The target was a DUF3303 domain-containing protein from Cytophagales, and the binder was a nanobody (VHH).

Target sequence: MDLHTFKQLHQTEQGIRLAQAGHHLADRAEHGCRLQLFAFGDFYAEVWRLVGEERVLFINPFQNPAQLQPWLEAVQLPGEWA

Starting nanobody: EVQLVESGGGLVQPGGSLTLSCAASGSISSIILLAWYRQAPGKKRELVAGIINGEETVYMDSVKGRFTISRDNAKNSVYLQMNSLRAEDTAVYYCAALETDDDGDLTWYWGQGTLVTVSS

Co-folded model of the target and the binder:
């Protein structure tokens, strides 16, 4: 499944596809949210949740590796999440 | 670019009510999260309430049933109605917007903050 097709899915289906076939790479926190990074095919997806909740706020799919920079900084520096 | 201006903060007694307002200027057509954050002294900034994709609302557990986030599209404004206020609600409250572009790049916009003090 390519990025364009993934973007056409409802958010619930996006979450199911990531859970089934995505590769969880990292976790980080940003502004009171918990983020999970997944690799999925030839693109990435961030899953955003409120801290303390299981509900997905939104899913941000992207292909540009420059958008990995906050994730690389979180690995190299102590994270700000609890 | 988006500019956010908060108003409505002040001193209120426990059990009281207060309404915060956030006026947005500039385009918000690509905003995926409109939110109120707060930061109490010595604590990290935390999300209080948000509107996701202009439709769904979310609240932190400690404010559910007491706070209501709402939006007025005609005035390009976001509101936080705060009822049954407690001392623990004392904080600087920030209006925030998270914008995405077609490539998935994310940009945060923040207001300057408005102080809410809940004290006898």
């Amino acid at each position: 499944m390519d990025l364009h097709t993934f973007k056409q899915l409802h958010q619930t289906e996006q979450g199911i596809r990531l859970a089934q076939a995505g590769h969880h790479l990292a976790d980080r926190a940003e502004h009171g949210c918990r983020l999970q990074l997944f690799a999925f095919g030839d693109f990435y997806a961030e899953v955003w949740r409120l801290v303390g909740e299981e509900r997905v706020l939104f899913i941000n799919p992207f292909q540009n590796p420059a958008q990995l920079q906050p994730w690389l900084e979180a690995v190299q520096l102590p994270g700000e999440w609890a | 670019e988006v500019q956010l201006v908060e108003s409505g903060g002040g001193l209120v007694q426990p059990g009281g009510s207060l309404t915060l307002s956030c006026a947005a200027s500039g385009s918000i057509s690509s905003i995926i999260l409109l939110a109120w954050y707060r930061q109490a002294p010595g604590k990290k900034r935390e999300l209080v309430a948000g509107i996701i994709n202009g439709e769904e609302t979310v609240y932190m557990d400690s404010v559910k049933g007491r706070f209501t986030i709402s939006r007025d599209n005609a005035k390009n404004s976001v509101y936080l109605q705060m009822n049954s206020l407690r001392a623990e609600d004392t904080a600087v409250y920030y209006c925030a917007a998270l914008e995405t572009d077609d490539d998935g790049d994310l940009t945060w916009y923040w207001g300057q903050g408005t102080l809410v003090t809940v004290s006898s």

The target's site centred on strands carrying Trp48, Leu50 and the stretch from Leu57 to Phe62. It also included Glu30, the loop residues His31, Glu53 and Arg55, and the helical Lys7 and Gln67. Both chains are numbered sequentially, without an antibody scheme. Every structure and ranking described here came from computation rather than experiment. Each mutant was made from, and compared with, the best design so far, called the baseline.

## Mutant 1: W108Q

In the binder's CDR3, Trp108 lay against target His31 and Trp48 and hydrogen-bonded to Glu30. With glutamine there, the design ranked far lower. No reliable pose was predicted, which suggested that the large ring helped anchor the binder.

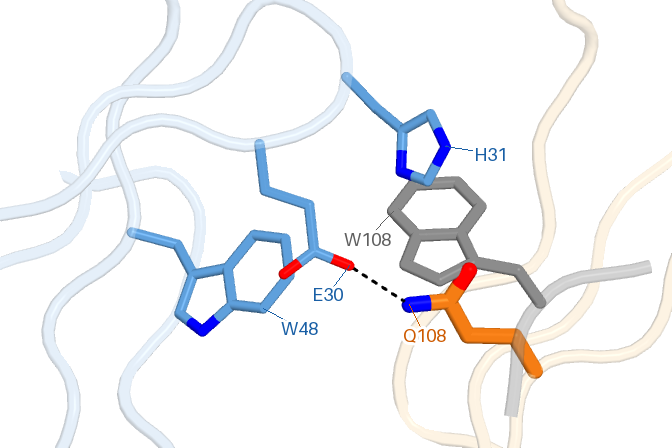
W108Q is shown with the old side chain in gray, the new in orange, and target Glu30, His31 and Trp48 in blue. These views use one predicted model apiece and draw its polar contacts as dashes; the text follows the consensus of the predictions, so the two can differ.

## Mutant 2: T57S

Serine replaced CDR2 Thr57, which made a backbone hydrogen bond to target Arg55. The ranking hardly moved, and the baseline stood. Serine only grazed Arg55, so that bond probably contributed little.

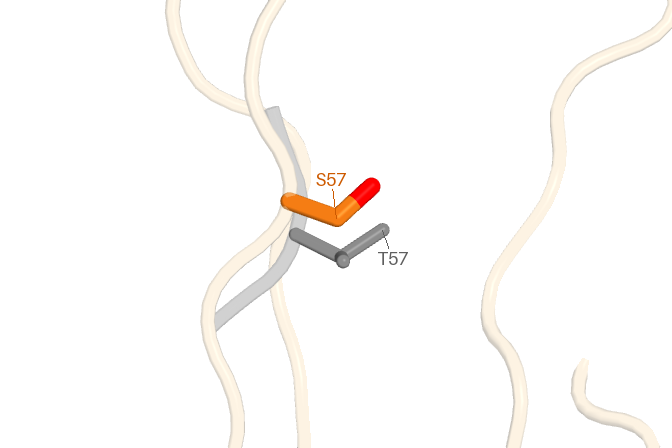
T57S is shown with no target residue near enough to draw.

## Mutant 3: I52V+T100R

CDR2 Ile52 rested on target Leu57, while CDR3 Thr100 merely brushed target Asn60. The double mutant ranked far higher and became the baseline. Val52 contacted target Leu57 and Phe58, and Arg100 hydrogen-bonded to the backbone of target Ile59, although binder Lys64 lost its salt bridge to target Glu53. Either new contact could have supplied the gain.

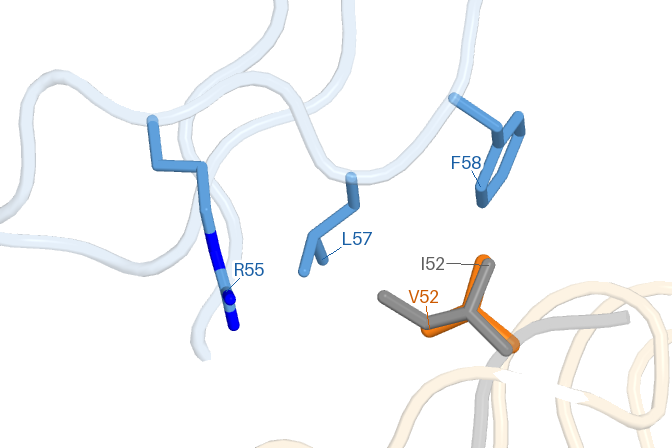
I52V is shown beside target Arg55, Leu57 and Phe58.

## Mutant 4: R100L

Leucine took the place of binder Arg100, which was bonded to the target's Ile59 backbone. This mutant ranked far lower. It yielded no dependable pose, plausibly because a leucine side chain cannot donate a hydrogen bond to an exposed backbone carbonyl.

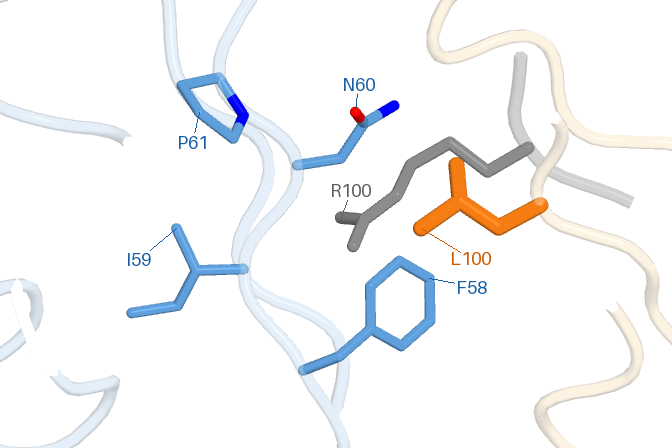
R100L appears with target Phe58, Ile59, Asn60 and Pro61.

## Mutant 5: L98M+W108H

Binder Leu98 sat against target Trp48 and Phe58, and Trp108 engaged target Glu30, His31 and Trp48. Substituting both gave a design that ranked far lower. Without a trustworthy pose, disrupted packing around target Trp48 was only a possible explanation.

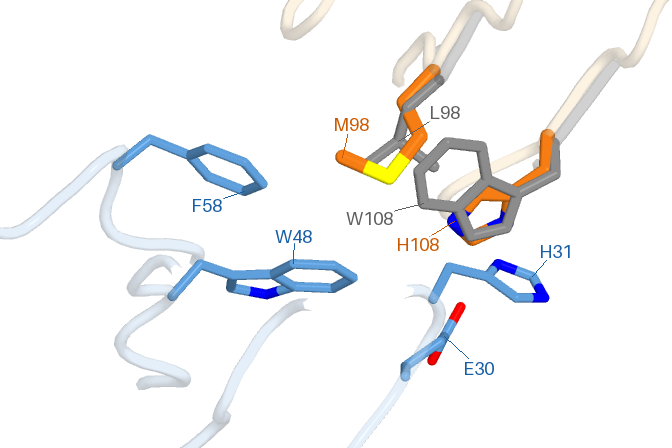
L98M+W108H is drawn with target Glu30, His31, Trp48 and Phe58.

## Mutant 6: D105T+W108F

CDR3 Asp105, which touched and hydrogen-bonded to target Gln67, became threonine, and Trp108, on target Glu30, His31 and Trp48, became phenylalanine. The pair ranked about level with the baseline and was not kept. Thr105 made a backbone hydrogen bond to Gln67, and Phe108 retained the ring contacts without the Glu30 bond, hinting that packing mattered more. Binder Lys64 regained its salt bridge, while Leu98 lost contact with target Trp48.

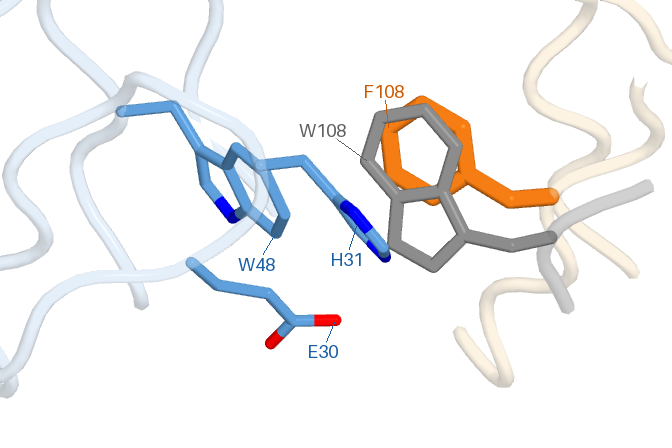
W108F is shown among target Glu30, His31 and Trp48.

## Mutant 7: D105I+W108F

The same phenylalanine was next paired with isoleucine in place of Asp105, the partner of target Gln67. The ranking was essentially unchanged, and the baseline stayed. Ile105 leaned on Gln67 and Phe108 on target His31 and Trp48, so both former hydrogen bonds seemed dispensable in this combination. The Lys64 salt bridge returned, but binder Val52 and Leu98 parted from target Phe58 and Trp48, respectively.

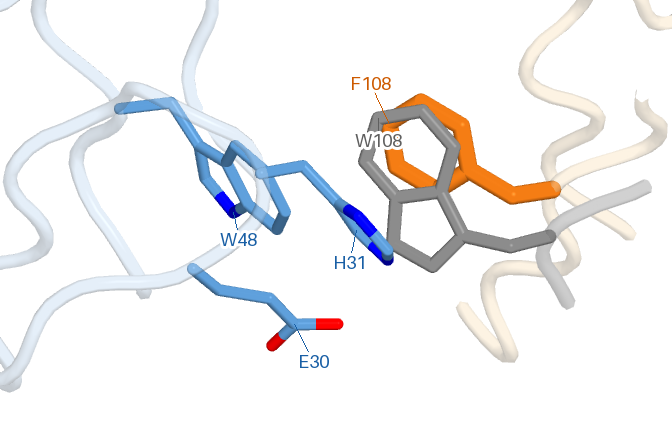
W108F in this mutant is drawn with target Glu30, His31 and Trp48.

## Mutant 8: V52E+D103P

Binder Val52 contacted target Leu57 and Phe58, whereas CDR3 Asp103 only skimmed target Pro61, Phe62 and Gln67. Together the substitutions ranked lower. Glu52 kept only Leu57, Pro103 scarcely reached Gln67, and binder Asp102 lost its backbone hydrogen bond to target Lys7, though the Lys64 salt bridge re-formed. A charge on a hydrophobic patch, a loop constrained by proline, or both may have been responsible.

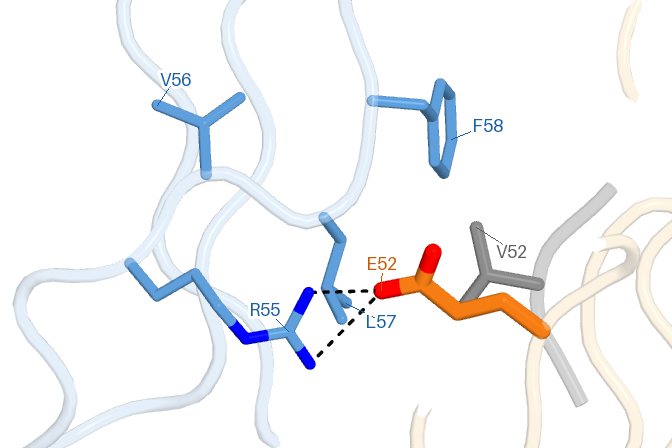
V52E appears beside target Arg55, Val56, Leu57 and Phe58.

## Mutant 9: D105N

Binder Asp105, hydrogen-bonded to target Gln67, was exchanged for its neutral amide. The mutant ranked higher and was carried forward. Asn105 lay against Gln67 without the hydrogen bond, so the contacts did not explain the gain. Removing the charge may have helped, in which case W108F might have masked a similar benefit in mutants 6 and 7.

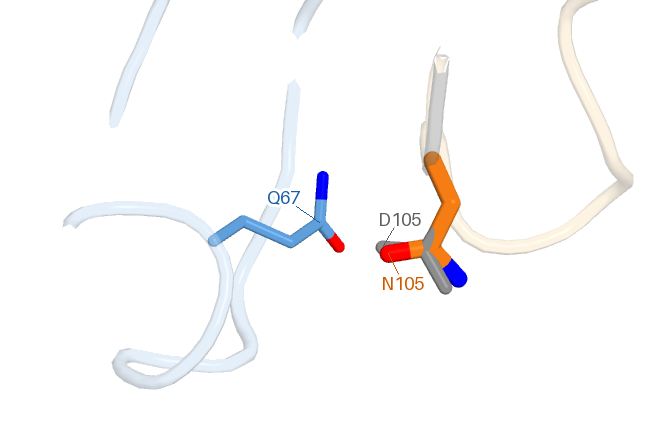
D105N is shown next to target Gln67.

## Mutant 10: N105M

Methionine replaced binder Asn105, which rested on target Gln67. The two designs ranked about equally, and asparagine was retained. Methionine made the same contact, suggesting that an amide was unnecessary.

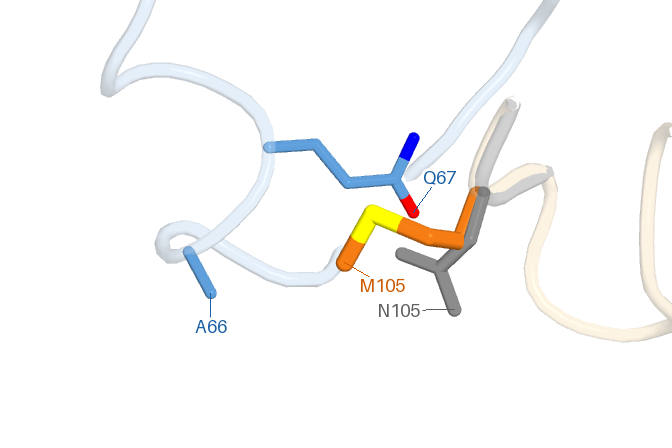
N105M is drawn with target Ala66 and Gln67.

## Mutant 11: G104K

CDR3 Gly104 formed backbone hydrogen bonds with target Asn60 and Gln67. The lysine mutant ranked far lower. Lys104 found no stable contact, and the bonds from binder Arg100 and Asp102 to target Ile59 and Lys7 disappeared. The loop probably relied on glycine's small size or backbone freedom.

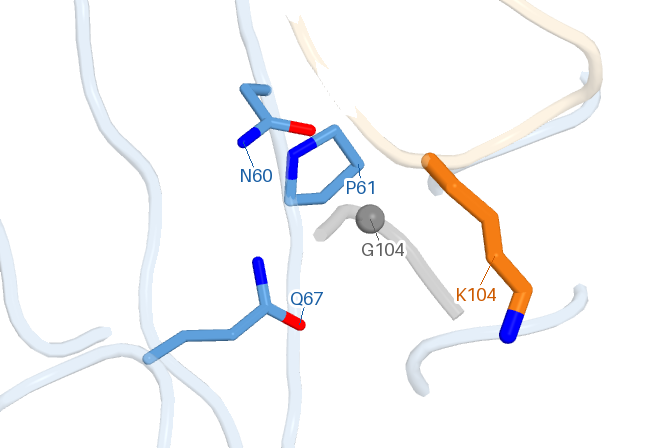
G104K appears with target Asn60, Pro61 and Gln67.

## Mutant 12: N105V

Binder Asn105, against target Gln67, was changed to the branched valine. No appreciable shift in rank followed, and the baseline was kept. Valine also met Gln67, consistent with a position that accepted varied neutral side chains.

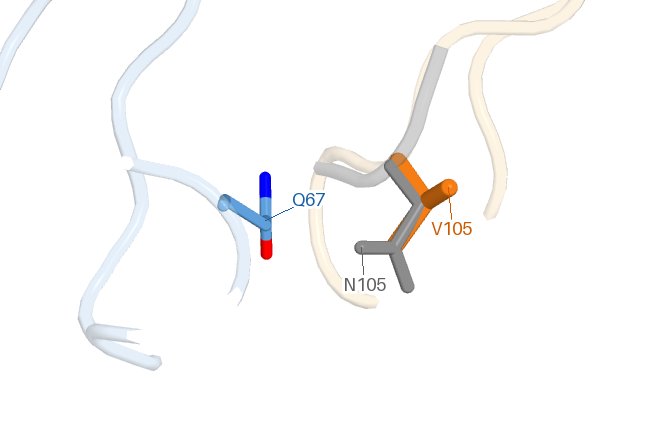
N105V is shown beside target Gln67.

## Mutant 13: I32R+T57I

CDR1 Ile32 lay on target Phe58, and binder Thr57 by now only grazed target Arg55. This combination ranked far lower. Arg32 still reached Phe58, but Ile57 had no lasting contact, and binder Val52 and Val58 came away from target Phe58 and Leu57. Binder Arg100 traded its Ile59 bond for bonds to target Asn60 and the Pro61 backbone, close to the like-charged Lys7. Placing a charge at the hydrophobic patch may have shifted the interface, although neither substitution was tested alone.

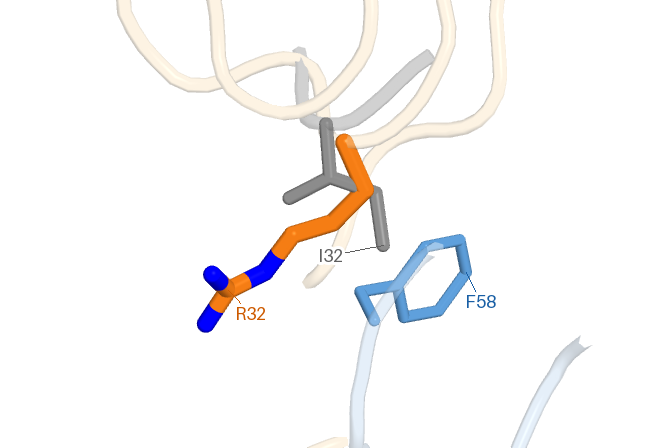
I32R is drawn with target Phe58.

## Mutant 14: G104T+W108H

Binder Gly104 was bonded to target Asn60 and Gln67, and Trp108 met target Glu30, His31 and Trp48. With both replaced, the design ranked far lower. Thr104 kept the backbone bonds and added contacts with target Lys7 and Pro61. His108, however, only brushed Glu30 and Trp48, and framework Tyr37 lost its bond to the target's His31 backbone. These losses may have outweighed the additions, or threonine may have strained the loop.

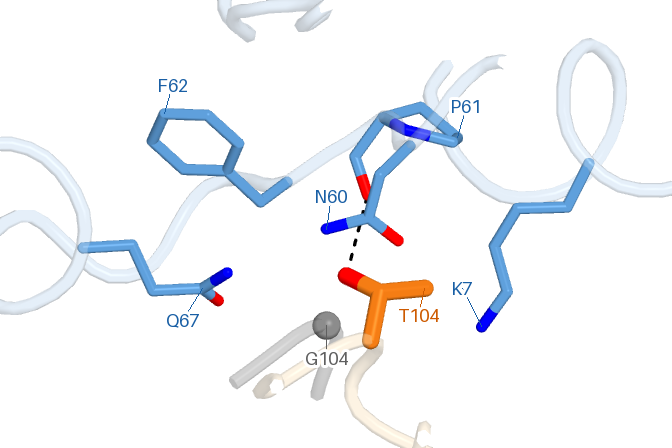
G104T appears among target Lys7, Asn60, Pro61, Phe62 and Gln67.

## Mutant 15: V58F

CDR2 Val58 touched target Leu57. Phenylalanine here ranked higher, giving a new baseline. The ring spanned target Leu50 and Leu57, while framework Leu47 gave up its Leu50 contact. The larger side chain probably covered this hydrophobic surface more fully.

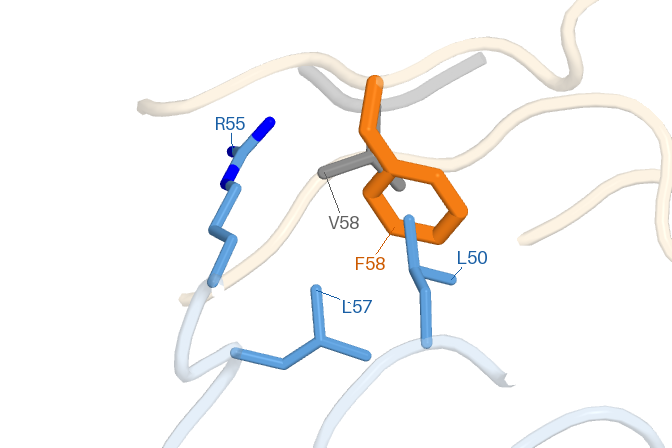
V58F is shown with target Leu50, Arg55 and Leu57.

## Mutant 16: W108S

Serine replaced binder Trp108, the partner of target Glu30, His31 and Trp48. The result ranked far lower. Only a faint His31 contact remained, presumably because serine was too small to fill the ring's place.

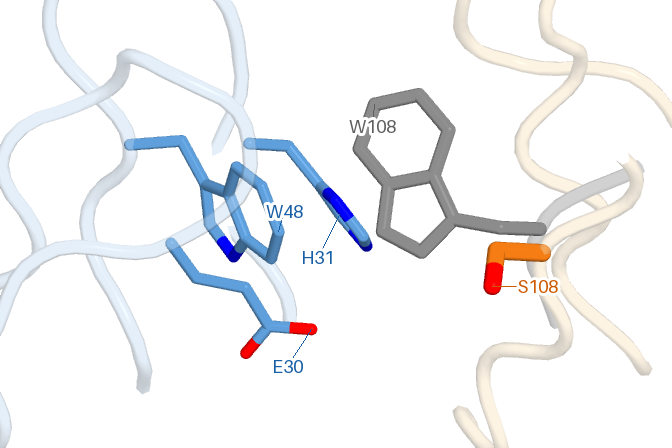
W108S is drawn with target Glu30, His31 and Trp48.

## Mutant 17: L98V+L106N

Both CDR3 leucines pressed on target Trp48, with Leu98 also meeting target Phe58 and Leu106 meeting Asn60. The double mutant ranked far lower. Val98 made no persistent contact, and Asn106 only skimmed Phe58 and Asn60. Binder Leu33 gained a contact with target Phe58, but this apparently did not offset the lost hydrophobic cover.

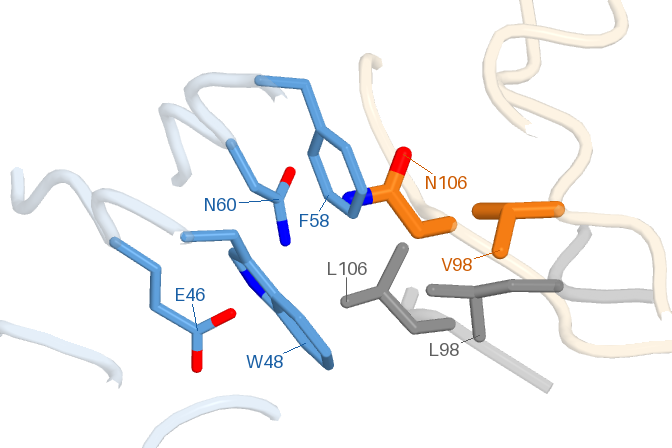
L98V+L106N appears with target Glu46, Trp48, Phe58 and Asn60.

## Mutant 18: W108H

Histidine alone now replaced binder Trp108 at target Glu30, His31 and Trp48. It ranked far lower than the baseline. His108 preserved the Glu30 bond and the His31 contact but lost Trp48. Since phenylalanine had kept Trp48 without that bond and was tolerated, packing against Trp48 appeared to be the more important role.

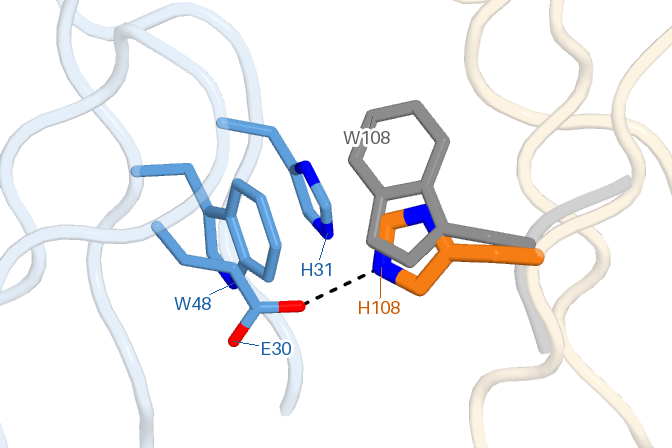
W108H is shown among target Glu30, His31 and Trp48.

## Mutant 19: R100H+L106F

Binder Arg100 was bonded to the target's Ile59 backbone, and Leu106 sat on target Trp48 and Asn60. This pair ranked far lower. His100 bonded to Asn60 instead, and Phe106 added target Phe58 to its contacts. Meanwhile, binder Val52 lost that same Phe58, and Asp102 and Gly104 lost their backbone bonds to target Lys7 and Asn60. The shorter donor or the bulkier ring may have displaced the loop.

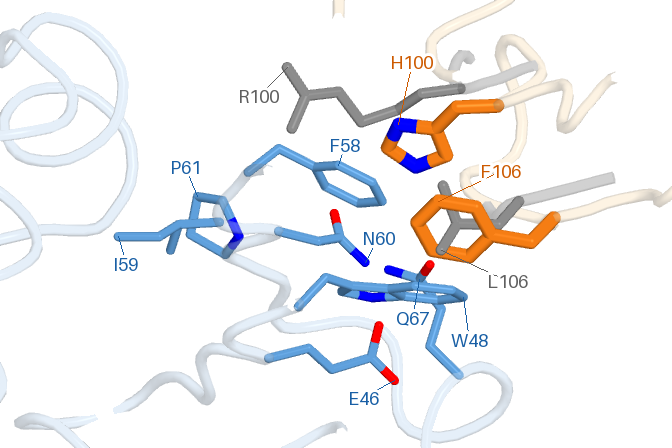
R100H+L106F is drawn with target Glu46, Trp48, Phe58 to Pro61, and Gln67.

## The final design and the target's preferences

The best design was mutant 15, which carried I52V+V58F+T100R+D105N. It ranked far higher than the start, and its interface was predicted with confidence.

Final nanobody: EVQLVESGGGLVQPGGSLTLSCAASGSISSIILLAWYRQAPGKKRELVAGIVNGEETFYMDSVKGRFTISRDNAKNSVYLQMNSLRAEDTAVYYCAALERDDDGNLTWYWGQGTLVTVSS

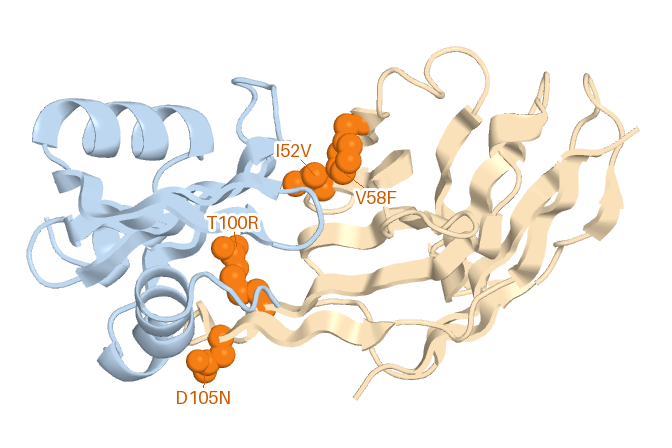
The final complex is shown with the target in pale blue, the binder in pale orange, and the I52V+V58F+T100R+D105N side chains as orange spheres.

The predictions favored a binder that covered the target's hydrophobic strand surface. Binder position 108 called for a large hydrophobic aromatic against target His31 and Trp48: tryptophan, or perhaps phenylalanine, which was tested only alongside substitutions at 105. Leucines at 98 and 106 added to the cover of Trp48, and framework Tyr37 and Trp110 also met His31. Nonpolar Ile32, Val52 and a phenylalanine at binder position 58 suited the patch formed by target Leu50, Leu57 and Phe58.

Along the polar part of the site, the predictions favored arginine at binder position 100 to reach the target's Ile59 backbone, glycine at 104, and a neutral residue such as asparagine, methionine or valine at 105. The salt bridge to target Glu53 appeared expendable. The rankings argued against small or polar residues at 108, leucine at 100 and lysine at 104. Less certainly, since the evidence came from double mutants, they also disfavored charges at 32 or 52 and replacement of the leucines at 98 and 106.